Side-chain changes in a minibinder against a Bacillaceae sporulation protein

The target was a sporulation protein from Bacillaceae, or possibly one domain of it.

Target sequence: MKKSLLLVAVGIMLTGCGADSEANIANDVEAQQFNTIRQIPEPPSNHSQNRERMVQSEQQEIYASEAGHYLSETATLLENVNDIFEQNQVTSTEINEALSILERIRNESETFVELSRPGVFDGFHHVHLSTLVEIDALRRILEDMKEPVHHLQLTNARVYYENAVMSHKLMEREYLSVTEDLGIY

Starting binder sequence: SKMDKFYKELEKFKKKYGKQFPELFKVRSPFRLYHVIQFLESGKIKLSEVGEYGFSEEFVKKFIEDLKKDEELLEDFLELLEVEDQILR

Computed backbone of the complex, before any changes:
Amino acid sequence: MKKSLLLVAVGIMLTGCGADSEANIANDVEAQQFNTIRQIPEPPSNHSQNRERMVQSEQQEIYASEAGHYLSETATLLENVNDIFEQNQVTSTEINEALSILERIRNESETFVELSRPGVFDGFHHVHLSTLVEIDALRRILEDMKEPVHHLQLTNARVYYENAVMSHKLMEREYLSVTEDLGIY
Amino acid sequence: SKMDKFYKELEKFKKKYGKQFPELFKVRSPFRLYHVIQFLESGKIKLSEVGEYGFSEEFVKKFIEDLKKDEELLEDFLELLEVEDQILR
Repeated sequence: MKKSLLLVAVGIMLTGCGADSEANIANDVEAQQFNTIRQIPEPPSNHSQNRERMVQSEQQEIYASEAGHYLSETATLLENVNDIFEQNQVTSTEINEALSILERIRNESETFVELSRPGVFDGFHHVHLSTLVEIDALRRILEDMKEPVHHLQLTNARVYYENAVMSHKLMEREYLSVTEDLGIY
Repeated sequence: SKMDKFYKELEKFKKKYGKQFPELFKVRSPFRLYHVIQFLESGKIKLSEVGEYGFSEEFVKKFIEDLKKDEELLEDFLELLEVEDQILR
């Protein structure tokens, strides 16, 4: 029963280590033992910056802040793509506008991923990758649409759009889960 | 591109395991499937809720069971996840 969870967890962390019994335990274990001098279970000082003893905790707060901004910006951009699906007919100009928005999301993601990621956000990163795949799939469908846009093409593209939106919401859910576990929000 | 490499490796995986898992054709992101498996492991969702992520209960249950038993499937899935992890790099 737990062997499947163990195998998948171990397999995903084949480039790293991970405790399998409960994913929440990995949050504690990833704090290196020689670096366990209180930086993991003591978030109150994280918000004050007065002590600077918790480099790992400061990195977590910086990443969480940047990820929150990234999520807000990309959510707005993705919502603006919805406009082409509210119409019976779509022009090449509107398709190109939607493609420009998706390109902007891609560019922002490339900047965001350069940020040094704390290990506790690895799950968030994995959902982020899946969202980028969904966005790329939508991009490819839109690039193949030419006037006159057939009803079935637009309906199919909407399914891809809805999948991208859902994947982005999973990112938000994972973000909230991690930040709540860290005591940041 | 690295996205093209990912798509090639994903199609290889689907071709190899598509008869074993007919629903695999609709999987665009191995990490989305992995994420659902992790949510099931941690108790964040129930098997009855996997439909919200685009998968049938039957598919997810069978995929997990077969991952436990089939080292080749496990290795191939992990390699595919590694390729997906590189799409931005």

All structures and outcomes described here were predicted by a model, and none was measured experimentally.

Trial 1 made the change E84M in helix 6 of the starting binder, the initial reference, and was predicted to weaken binding greatly. E84 had rested against target V133, whereas methionine found no steady partner. The binder shifted and its D85 lost target H125 and L129, suggesting that the disturbance spread along the helix.

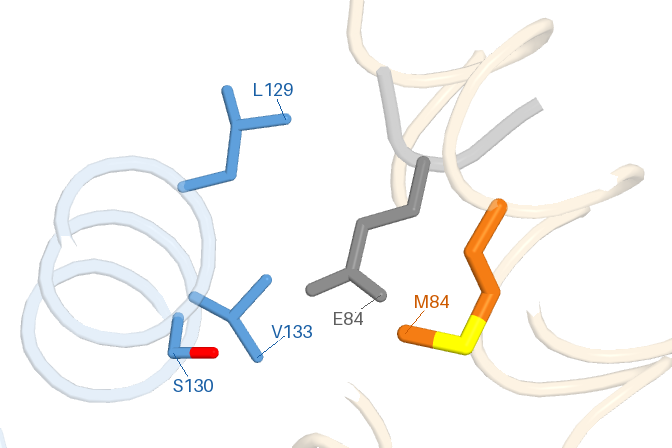
E84M near target L129, S130 and V133, with the old side chain gray, the new one orange and target residues blue. These views use one predicted model apiece and draw its polar contacts as dashes; the discussion ignores those that don't recur across predictions.

In trial 2, R32L in helix 3 was predicted to strengthen binding, and this design became the reference. A salt bridge to target E134 gave way to light contact with target S130 and L170, while binder R28 gained packing against E134. One arginine may have been enough for that carboxylate.

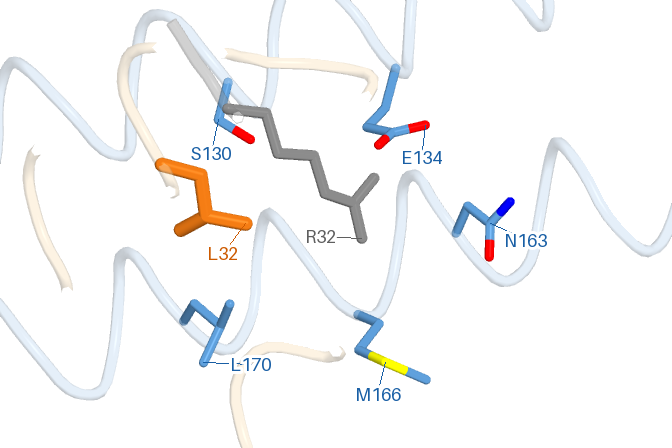
R32L near target S130, E134 and L170.

Trial 3, L88W in helix 6, was predicted to weaken binding sharply. Leucine had lain against target V113 and L132; tryptophan kept L132 but exchanged V113 for R106 and L129. Hydrogen bonds to target R106, H125 and R173 disappeared elsewhere, possibly because the bulky ring displaced the binder.

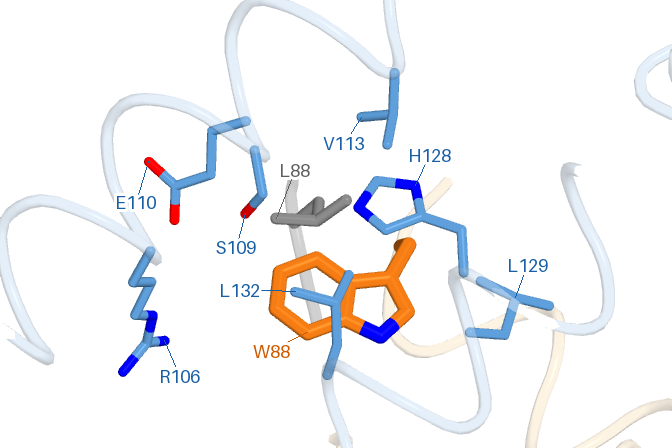
L88W among target R106, V113, L129 and L132.

E71D in helix 6 left predicted binding essentially unchanged in trial 4. Neither acidic side chain held a steady target contact, which probably explained why the shorter one was tolerated. The reference kept E71.

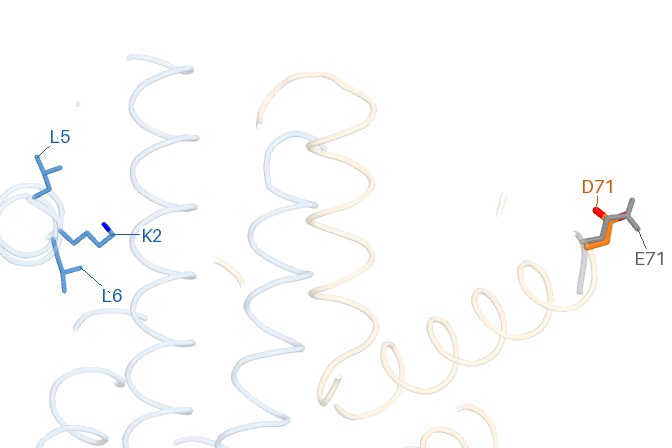
E71D with target K2, L5 and L6.

Trial 5 combined a loop change and a helix 3 change, R28L/Y34F, and was predicted to weaken binding considerably. L28 touched target E134 and Y160 but could not form arginine's salt bridge with E134. Binder F34 kept target H126 and traded M13 for V10. The missing charge pair was a plausible cause, although the two changes were not separated.

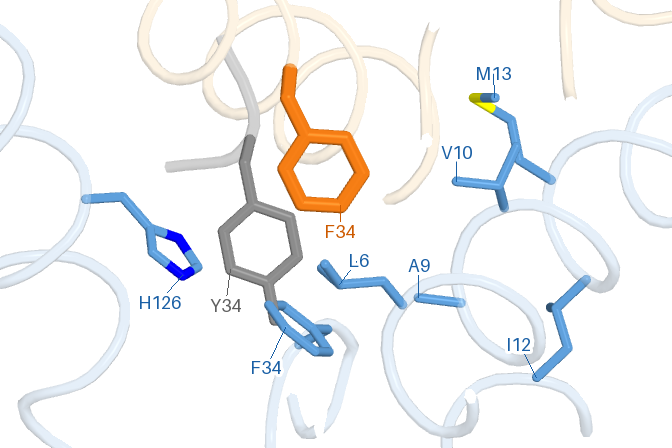
Y34F near target V10, M13 and H126.

For Y7D/E82Y, in helices 1 and 6, trial 6 predicted much weaker binding. Y7 had hydrogen-bonded to target D136 and packed against D136 and R140, whereas aspartate offered only a salt bridge to R140. Binder position 82 had no steady contact in either form, so the loss of the Y7 ring was the likelier explanation.

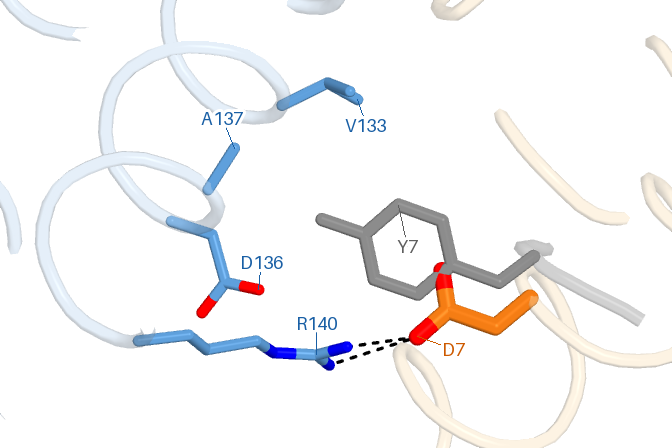
Y7D beside target D136 and R140.

In trial 7, F31N/L74M, in helices 3 and 6, was predicted to weaken binding. Asparagine retained phenylalanine's contacts with target H126 and L129 and added a hydrogen bond to H126, while binder position 74 lost a glancing contact with target M13. Placing a polar amide against leucine may have cost more than the bond returned.

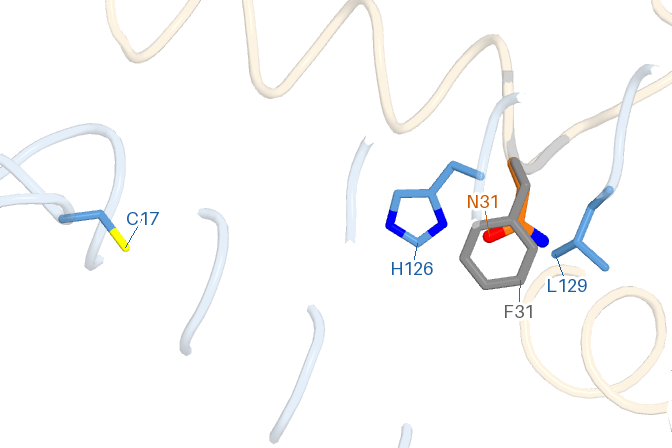
F31N beside target H126 and L129.

Trial 8 introduced L78F in helix 6, with little effect on predicted binding. Leucine had only grazed target M13, and phenylalanine settled against target L7 and V10. The added hydrophobic contact brought no evident benefit, and the change was not retained.

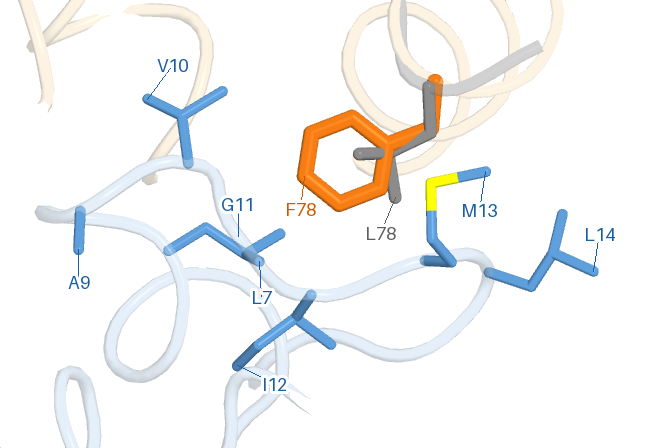
L78F near target L7, V10 and M13.

F6W in helix 1 was predicted to weaken binding greatly in trial 9. Phenylalanine had packed against target V133, but tryptophan scarcely reached it and the binder adopted a different placement. The larger ring probably did not fit the original arrangement.

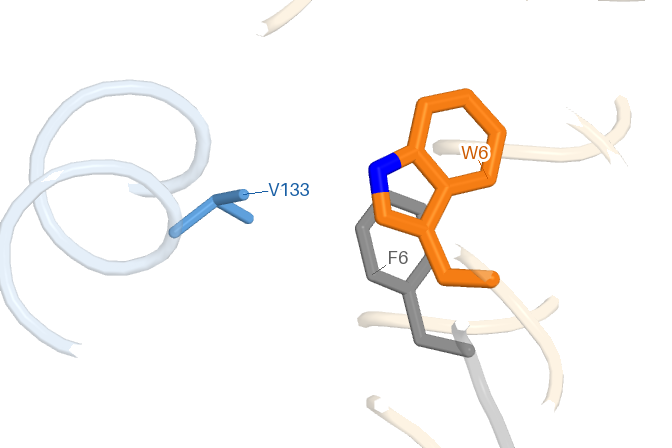
F6W beside target V133.

Trial 10, E41A/Y53Q in helices 3 and 4, was predicted to weaken binding. Binder position 41 moved from target R38 to target F34. Q53 stayed against target L170 but lacked tyrosine's hydrogen bond to target R173. Either lost arginine contact could have contributed.

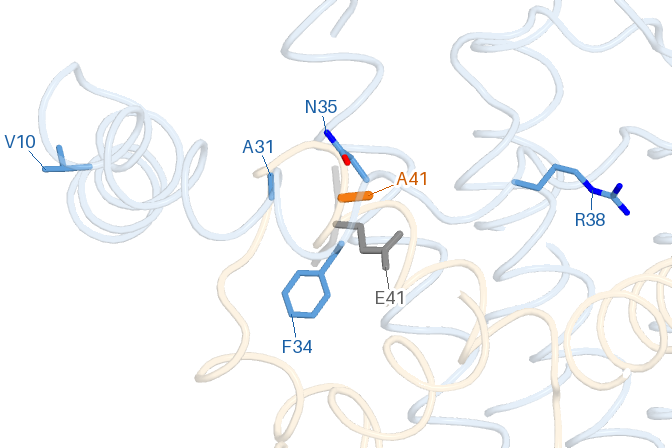
E41A near target F34 and R38.

With M3Y in helix 1, trial 11 gave a large drop in predicted binding. Tyrosine touched target V133 and D136, as methionine had, so the local contacts did not explain the result. The rigid ring may have repositioned the binder, whose I87 lost both target R106 and L129.

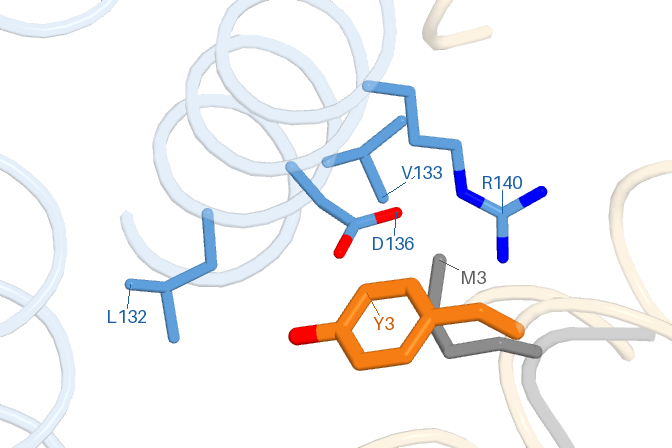
M3Y near target V133 and D136, with the old binder overlaid on the new pose.

In trial 12, the loop change R28N was predicted to weaken binding severely. Asparagine hydrogen-bonded to target E134 and touched target Y160, but the salt bridge was gone, and binder Y7, S29 and F31 each lost a packing contact. A short, neutral side chain apparently could not replace arginine's reach and charge.

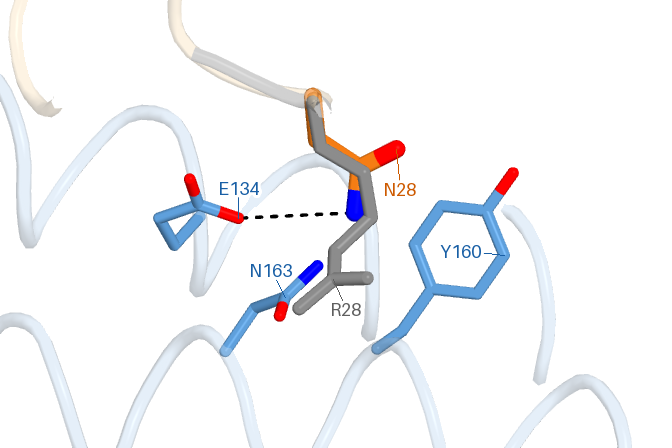
R28N near target E134 and Y160, with the old binder overlaid on the new pose.

Trial 13 paired changes in helices 1 and 3, M3R/F39H, and was predicted to weaken binding. R3 formed a salt bridge with target D136, but left V133 and approached the positively charged target R106 and R139. Binder H39 replaced packing against target E174 with a hydrogen bond. Repulsion and lost hydrophobic contact may have outweighed the new polar interactions.

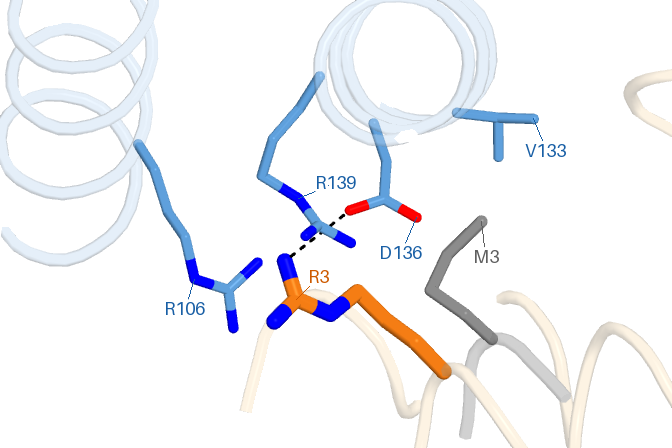
M3R among target R106, V133, D136 and R139.

Predicted binding stayed about level in trial 14, which placed Y7W in helix 1. Tryptophan preserved the hydrogen bond to target D136 and the contact with R140, and also reached V133 and A137. The site seemed to accept either aromatic hydrogen-bond donor, and the reference kept tyrosine.

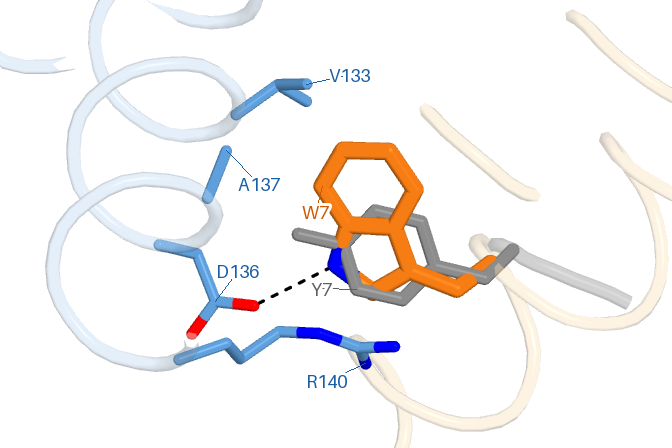
Y7W near target V133, D136, A137 and R140.

In trial 15, F31A/L88V, in helices 3 and 6, was predicted to strengthen binding, and both changes entered the reference. Alanine still touched target H126 and L129. Valine kept target V113 and exchanged L132 for L129, while binder E84 also moved onto L129 from V133. Smaller side chains may have let the helices settle around target L129, though neither change was tested alone.

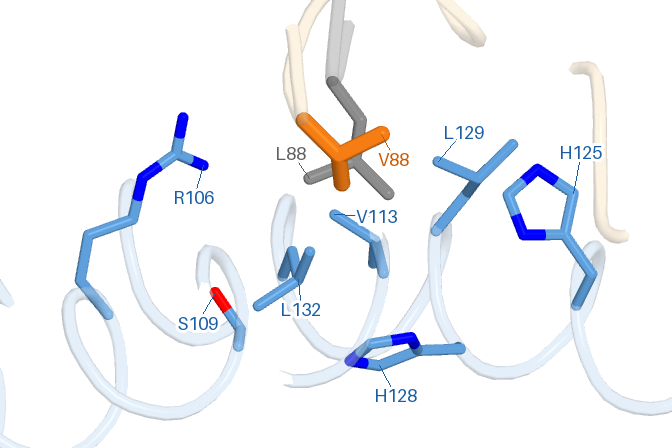
L88V among target V113, L129 and L132.

Trial 16, L78D/V88W within helix 6, was predicted to weaken binding substantially. Aspartate gave up leucine's contact with target L7, instead touching L6 and hydrogen-bonding to its backbone. Tryptophan added target E110 and L132, but binder I87 lost target L129. Crowding would be consistent with trial 3, although a charge beside hydrophobic residues could also have contributed.

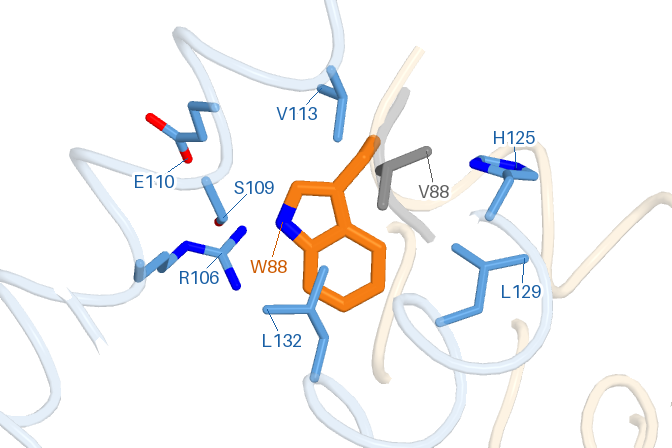
V88W among target E110, V113, L129 and L132.

H35F/V88L, in helices 3 and 6, made no appreciable difference to predicted binding in trial 17 and was not carried forward. F35 kept target G123 and V127 and added E174, while L88 added target S109 and L132. Position 88 therefore appeared to accept either leucine or valine, unless the two changes offset each other.

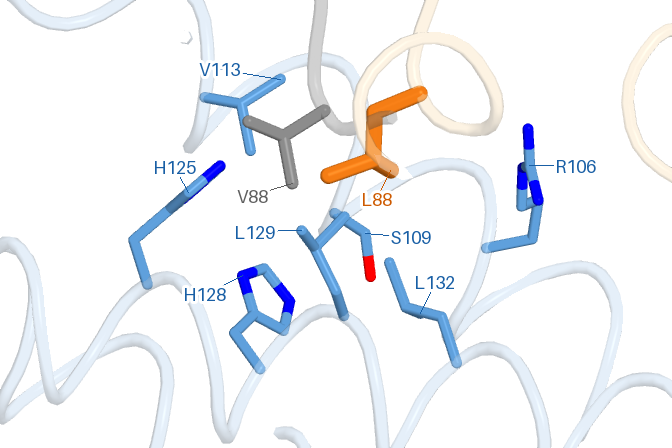
V88L among target S109, V113, L129 and L132.

Trial 18 made R28L/E41K, in the loop and helix 3, and was predicted to weaken binding greatly. L28 again touched target E134 and Y160 without a salt bridge, and binder position 41 had no steady contact before or after. Together with trials 5 and 12, this pointed to the loss of arginine.

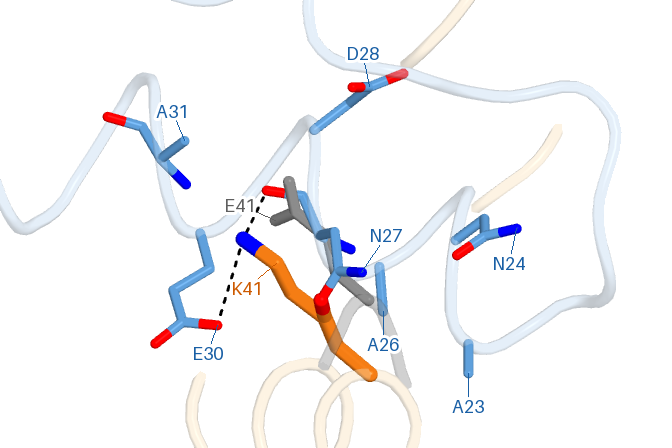
E41K with target N27, D28 and E30.

The best design overall came from trial 15 and carried R32L/F31A/L88V. It was predicted to bind far more strongly than the starting binder, and its interface was modelled with confidence.

Final binder sequence: SKMDKFYKELEKFKKKYGKQFPELFKVRSPALLYHVIQFLESGKIKLSEVGEYGFSEEFVKKFIEDLKKDEELLEDFLELLEVEDQIVR

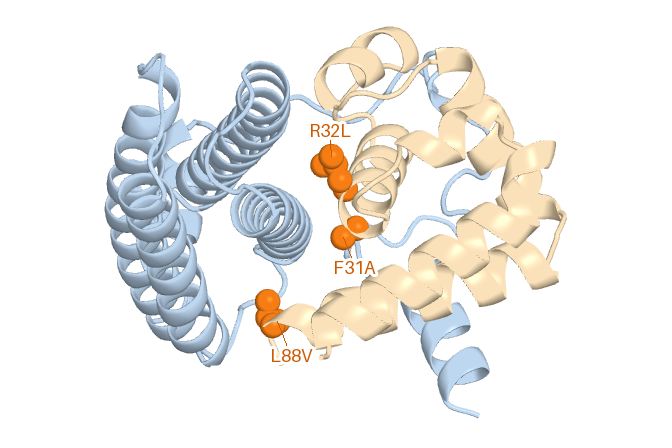
The final complex, with the target pale blue, the binder pale orange and the side chains that differ from the start as orange spheres.

The predictions favored a binder that covered the target helix from H125 to R140 with closely fitting side chains and a few polar anchors. The clearest preference was for arginine at binder position 28, paired with target E134. In helix 1, they favored flexible M3 and aromatic F6 beside target D136 and V133, and a hydrogen-bonding aromatic, tyrosine or tryptophan, at position 7. Elsewhere they favored leucine at binder position 32, and alanine at 31 together with valine or perhaps leucine at 88, around target L129 and V113. The best design also retained hydrogen bonds from binder Y53 and D85 to target R173 and H125, respectively.

The predictions disfavored replacing binder R28, putting methionine at 84, and introducing larger aromatic side chains at 3, 6 or 88. Less certainly, because they came in paired changes, they disfavored arginine at 3, aspartate at 7 or 78, and asparagine at 31. Additional contacts alone did not reliably strengthen predicted binding.